The binder covered a surface of the Corynebacterium lamin tail domain-containing protein made mostly of β-strands, where open backbone edges lay among hydrophobic and charged side chains. All structures and changes in binding described here were computed predictions, and none was measured.

Target sequence: MALAVNVMAAPAIGAPASPIKINEVVTNGDEVSDWVELVNTSGVDVDISGWTAIDDGKKSVAITFPTDTSVPAGGFYRFYTENATPDGSKGFGLGGADSMTIRNTAGEEIDSFKWSKHPRILDDVNTSWSRIPDGAEDQWRECPIVCVRGLGLHVVRESVGVCHG

Starting minibinder, 78 residues: DLEFLRKLKAELEKEAASGNPGYYRLRLRLDDDKLIITLSDDKNKSKSIEIPYSEFEKYSDDVKGFVEVIKERVAEKL

The binder's first strand paired with the target backbone at P144, V146 and V148, and its first helix lay over the same residues. Its third strand paired with target F76 and R78, while binder R27 and R29 reached an acidic patch formed by target E24, E37 and D134. Each step made substitutions in the best design so far, called the baseline.

The first step combined R25D, L26V and K45I, and predicted affinity was much higher. On the first strand, D25 formed a salt bridge with target R78, whereas arginine had only grazed the target. V26 kept the backbone hydrogen bond to target V148 and added packing against L151. On the third strand, I45 gave up a hydrogen bond to target S70 and rested against Y77 as well as P72. Better charge matching and hydrophobic contact may both have helped, although the pose also shifted. This became the baseline.

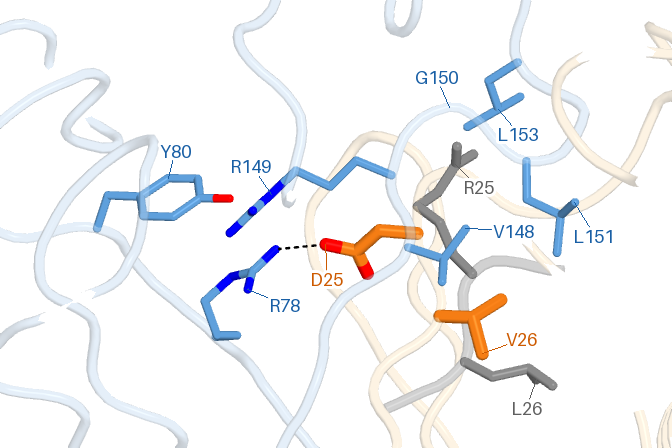
R25D and L26V near target R78, V148 and L151, with old side chains gray, new ones orange and target residues blue. Throughout, dashed lines are the polar contacts of just the one model drawn; a bond that most other predictions lack is treated as absent in the text.

With R6K, G22T and N44G, the design was expected to be a stronger binder. In the first helix, K6 kept the salt bridge to target D123 and bonded to its backbone, but lost the bridge to D124. T22 remained peripheral. G44 shed asparagine's side-chain contacts with target Y77 and R78 while preserving the backbone bond to R78, suggesting that the pairing needed no side chain here. All three were carried forward.

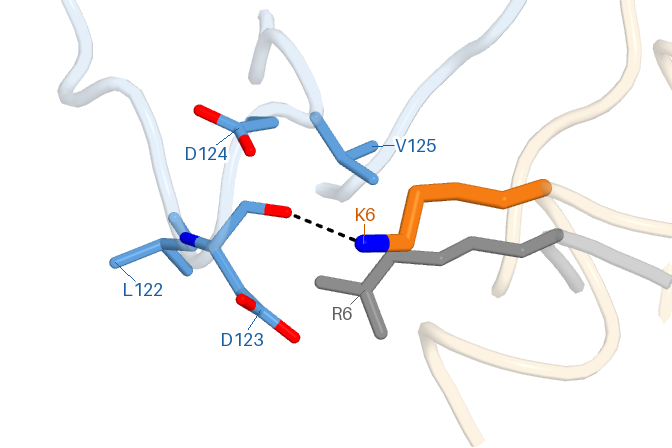
R6K beside target D123, D124 and V125.

K9V and E15F lowered predicted affinity sharply. Both lay in the first helix, where valine still touched target V146, as lysine had, and F15 found no stable partner. Binder L28 lost its packing against target V146, and binder D25 lost a salt bridge to target R149, so the cost may have arisen indirectly along the first strand. Neither was kept.

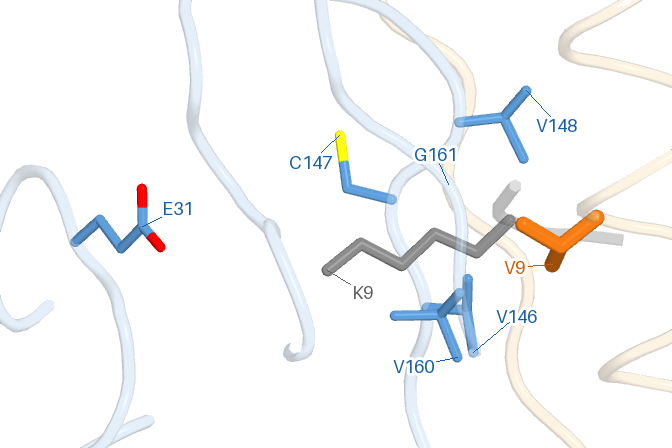
K9V beside target V146, C147 and V148.

The variant carrying E15P and R29E was expected to be a much weaker binder and was dropped. It could not be placed reliably on the target, so any explanation rests on the old contacts. Binder R29 had formed salt bridges with target E24 and D134, which glutamate would probably repel. Proline, lacking a backbone amide hydrogen, may also have disturbed the first helix.

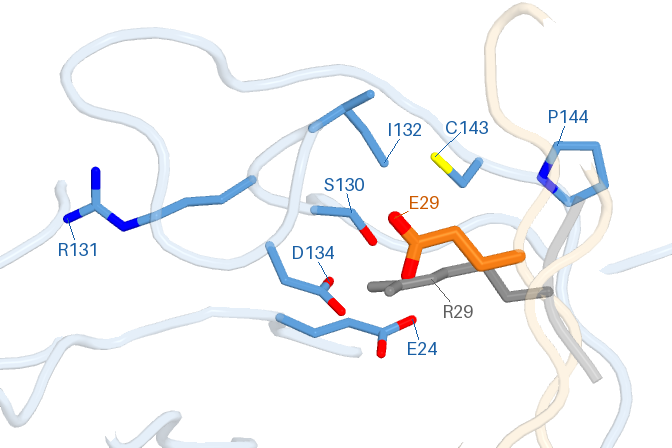
R29E near target E24, S130 and D134, with the variant laid onto the earlier pose.

Predicted affinity was lower after K6Y, Y23L and D32L. Tyrosine at position 6 retained the hydrogen bond to the backbone of target D123 but could not form lysine's salt bridge. The loop substitution D32L removed the bridge to target R141, and L23 lost tyrosine's faint contact around target L151. The missing charge pairs offered a plausible explanation, and the baseline stood.

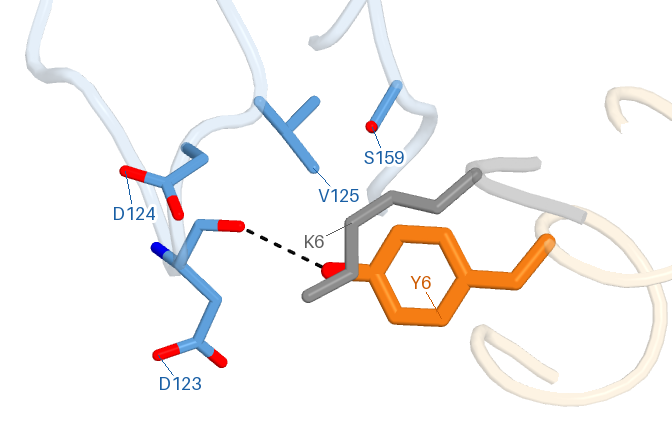
K6Y next to target D123, D124 and V125.

G44S and V74I gave a much lower predicted affinity and were discarded. S44 kept the backbone bond to target R78 and added contact with Y77, while position 74, in the third helix, moved from target L153 to V155. Binder D25 lost its bridge to target R149, but these modest changes did not readily explain so large a fall.

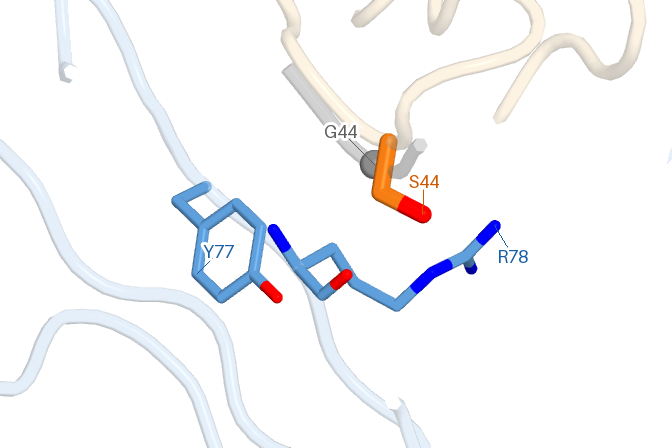
G44S beside target Y77 and R78.

Together, L12I, K47R and S48D were expected to make a much weaker binder. I12 still lay against target V148, and R47, like the lysine before it, only brushed target F76. On the third strand, D48 kept its contact with target F76 but brought a negative charge close to D134. Repulsion was a likely contributor, though it was not tested alone, and the baseline was retained.

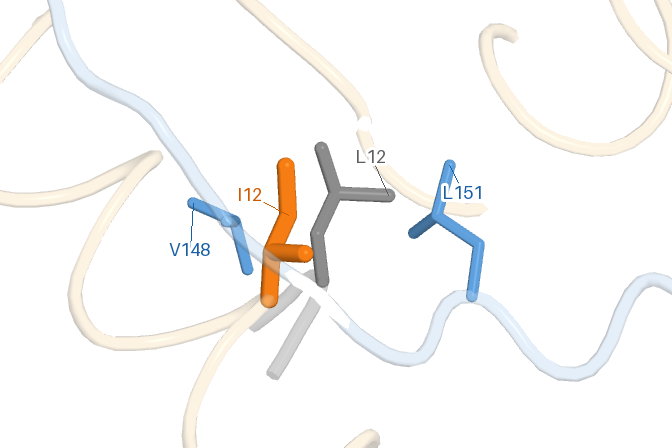
L12I near target V148 and L151.

S18K and L78I left predicted affinity essentially unchanged. Both loop positions had been marginal to the interface. K18 made no lasting contact, while I78 settled against target V155 and R157. Any benefit may have been offset by the loss of salt bridges from binder K6 and D25 to target D123 and R149, respectively. The pair was not adopted.

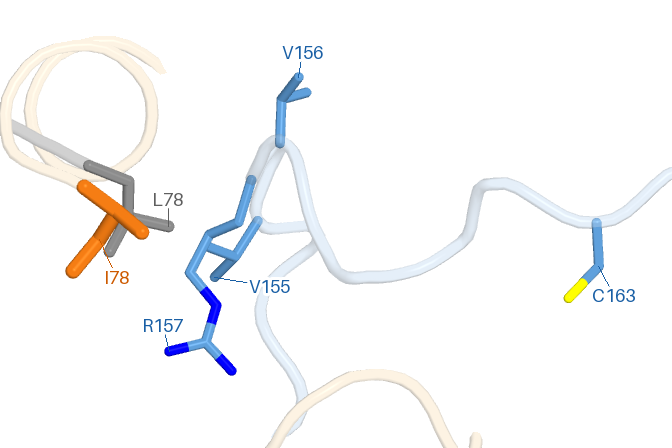
L78I near target V155, V156 and R157.

After S46Y, K71W and E76V, predicted affinity was far lower. Y46 reached target R78 but lacked serine's backbone bond to F76, and binder G44 lost its own backbone bond as the pose shifted. In the third helix, W71 met target L151 and V76 made no stable contact. The bulky tyrosine may have pried the third strand from its partner. The baseline stayed in place.

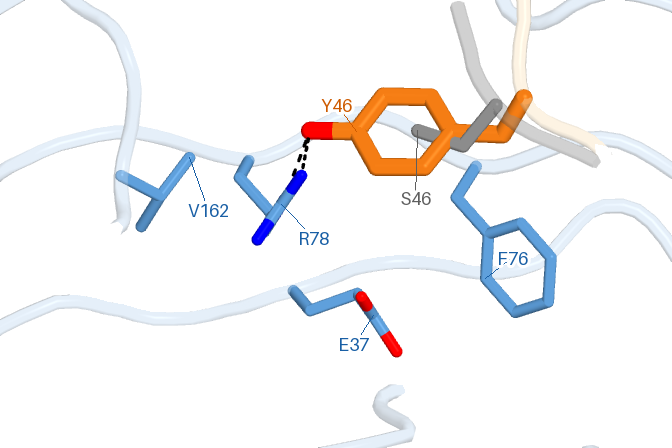
S46Y near target E37, F76 and R78, with the old binder laid onto the new pose.

A design with V26A, L30F and S46P was expected to bind far more weakly and was set aside. No dependable pose emerged. In the baseline, these positions had made backbone bonds with target V148, P144 and F76, respectively. Proline cannot donate such a bond and suits strands poorly, alanine may have lost the packing against target L151, and phenylalanine may have crowded its surroundings.

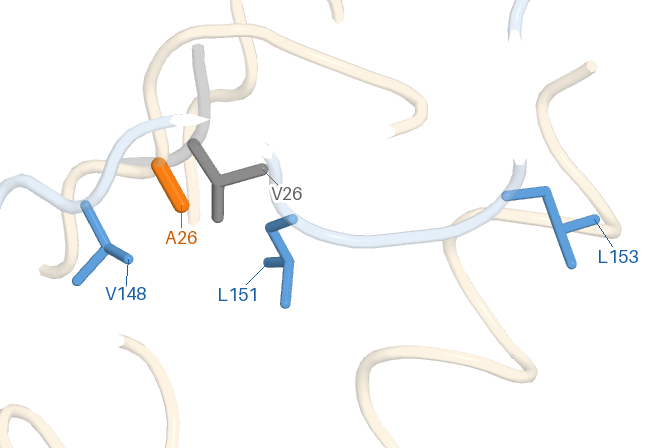
V26A with target V148, L151 and L153.

A16S and S48K raised predicted affinity. K48 preserved serine's contact with target F76 and added salt bridges to E37 and D134, whereas S16, in a loop, had no stable partner. Taken with the earlier aspartate variant, this suggested that the acidic patch favored a positive charge at binder position 48. Binder K9 also gained a hydrogen bond to the backbone of target C147, although binder K6 lost its salt bridge. Both substitutions entered the baseline.

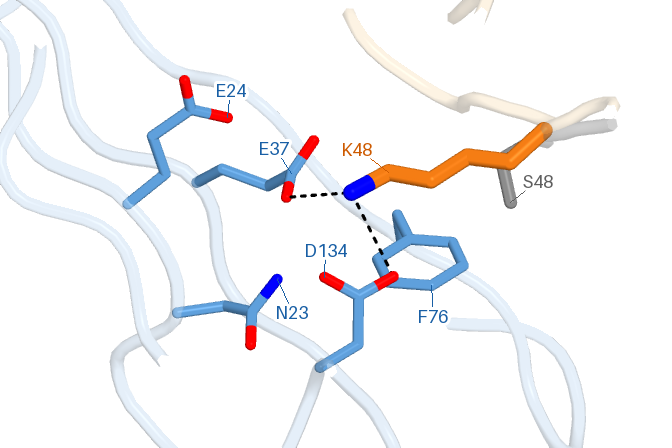
S48K among target E37, F76 and D134.

The combination of E13V, A17V and S40L was expected to be a weaker binder. V13 touched target V148 as glutamate had, and L40, on the second strand, gained contact with target R78. However, V17 lost alanine's close fit against target G152, binder Y23 lost its packing there too, and binder K9 lost its bond to target C147. These losses may have outweighed the added contact, and the variant was dropped.

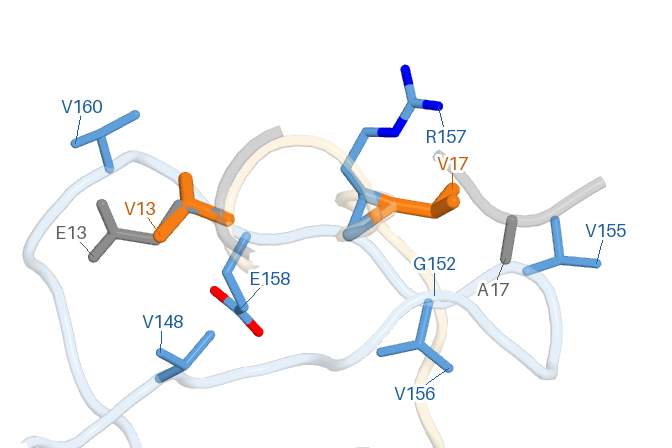
A17V and E13V near target V148 and G152, with the old binder laid onto the new pose.

With R27Y and K71F, predicted affinity was higher. Y27 kept arginine's packing against target W35, R78, I145 and C147, giving up a salt bridge to E37 but removing a positive charge beside R78. A neutral ring plausibly suited this partly hydrophobic site. F71 reached target L153, where lysine had made no stable contact. Binder S16 and A17 also bonded to the backbone of target G152, while binder D25 lost its bridge to target R78. Both substitutions were kept, their separate contributions unknown.

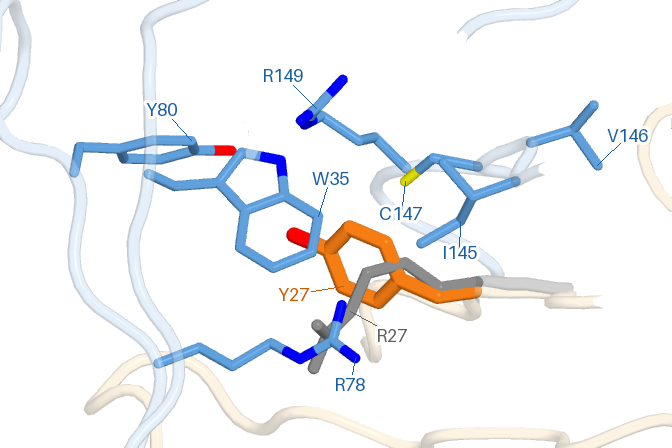
R27Y among target W35, R78, I145 and C147.

K43I, S46F and A75Y were expected to yield a much weaker binder. F46 lost serine's backbone pairing with target F76 and lay instead against V155 to R157, a region that binder I43 and Y75 also contacted. Binder G44 lost its backbone bond to target R78. The new contacts apparently could not replace the third strand's pairing, and none of the substitutions was retained.

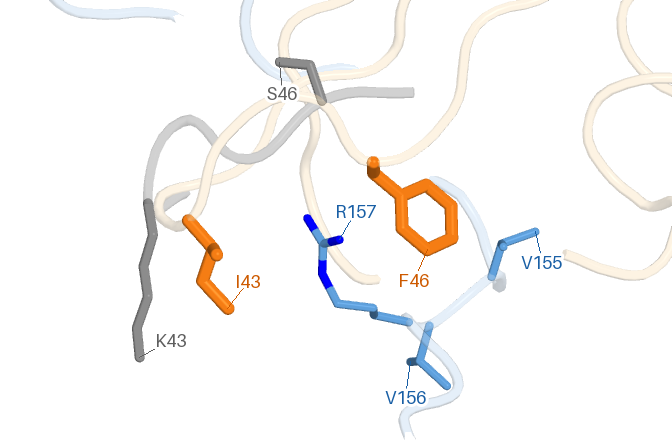
S46F and K43I near target V155, V156 and R157, with the old binder laid onto the new pose.

Predicted affinity fell steeply with E15L, R29Y and F71I. Y29 hydrogen-bonded to target E24 but lacked arginine's salt bridges to E24 and D134, consistent with a need for positive charge there. The smaller I71 scarcely reached target L153. L15 gained packing against target L151, yet the adjoining binder loop lost its bonds to target G152. The baseline was unchanged.

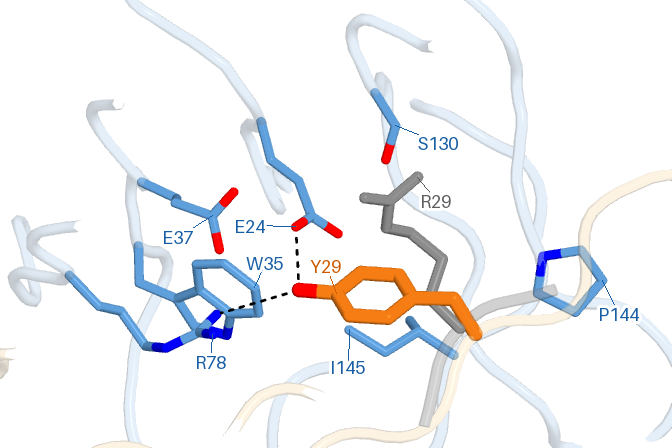
R29Y near target E24, S130 and I145.

Introducing K9V, S46M and A75W made predicted affinity much lower. V9 kept the packing against target V146 and V148 but could not reproduce lysine's hydrogen bond to C147. M46 preserved the backbone bond to target F76 and widened its contacts, and W75 reached target V155 and V156. Lost bonds between the binder loop and target G152 may have mattered, but the contacts singled out no cause. The variant was discarded.

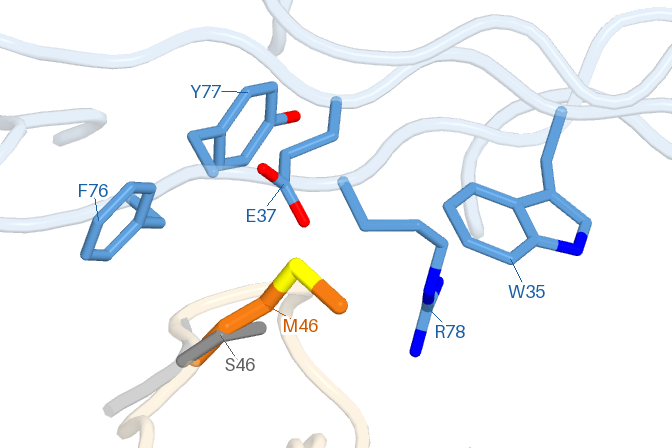
S46M beside target E37, F76, Y77 and R78.

The variant with K6I, K9M and E15W was expected to bind more weakly and was not kept. I6 and M9 maintained hydrophobic contact with target V125, V146 and V148, but lost the lysines' hydrogen bonds to the target backbone at D123 and C147. W15 only skimmed the surface, and the binder loop again lost its bonds to target G152. The lysines' amino groups thus seemed to supply something that packing alone did not.

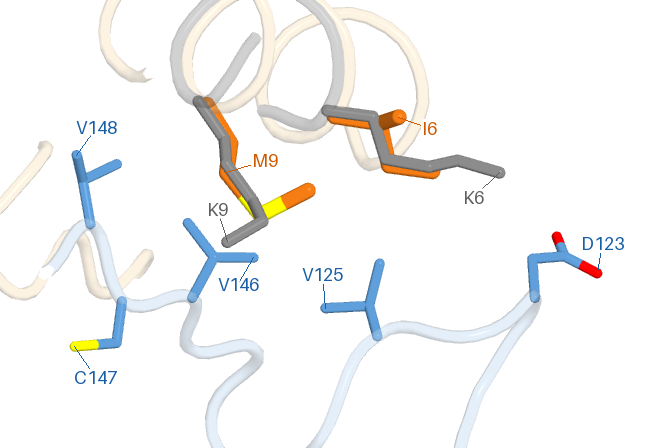
K9M and K6I near target D123, V125, V146 and C147.

The best design overall carried R6K, A16S, G22T, R25D, L26V, R27Y, N44G, K45I, S48K and K71F. Its interface was modelled with confidence, and its predicted affinity was much higher than that of the starting design.

Final sequence: DLEFLKKLKAELEKESASGNPTYYDVYLRLDDDKLIITLSDDKGISKKIEIPYSEFEKYSDDVKGFVEVIFERVAEKL

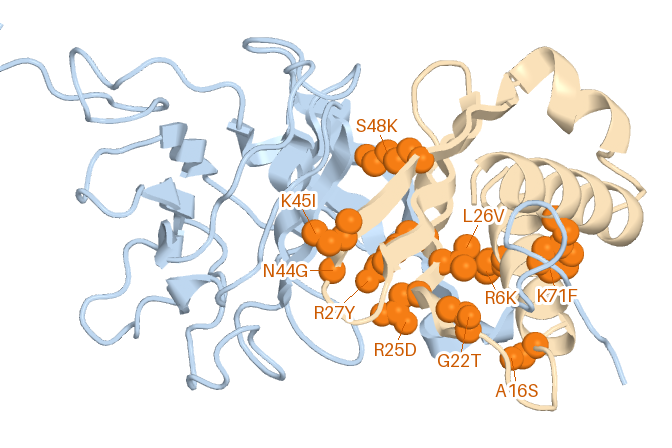
The whole final complex, with the target pale blue, the binder pale orange and side chains that differ from the start as orange spheres.

The predictions favored a binder that paired with two target strands, using positions 26, 28 and 30 against target V148, V146 and P144, and positions 44 and 46 against target R78 and F76. Binder positions 17, 22 and 24 extended the backbone bonding along target G150 to L153. Around this framework, the favored designs placed positive side chains at 29 and 48, facing target E24, E37 and D134, and aspartates at 25 and 32, near target arginines. They had tyrosine at 27 against target W35, valine at 26 against target L151, isoleucine at 45 against target P72 and Y77, and phenylalanine at 71 against target L153. Lysines at 6 and 9 combined packing with hydrogen bonds, while glycine at 44 and serine at 46 kept the third strand's side chains small.

The predictions disfavored designs with acidic residues at binder positions 29 or 48, proline or large side chains at 46, hydrophobic replacements at 6, 9 or 15, or aromatic residues at 75. Because substitutions always came in groups, each of these preferences remained an inference. Across the steps, added hydrophobic contact tended to accompany higher predicted affinity only when the backbone bonding and the charge pairing at the acidic patch survived.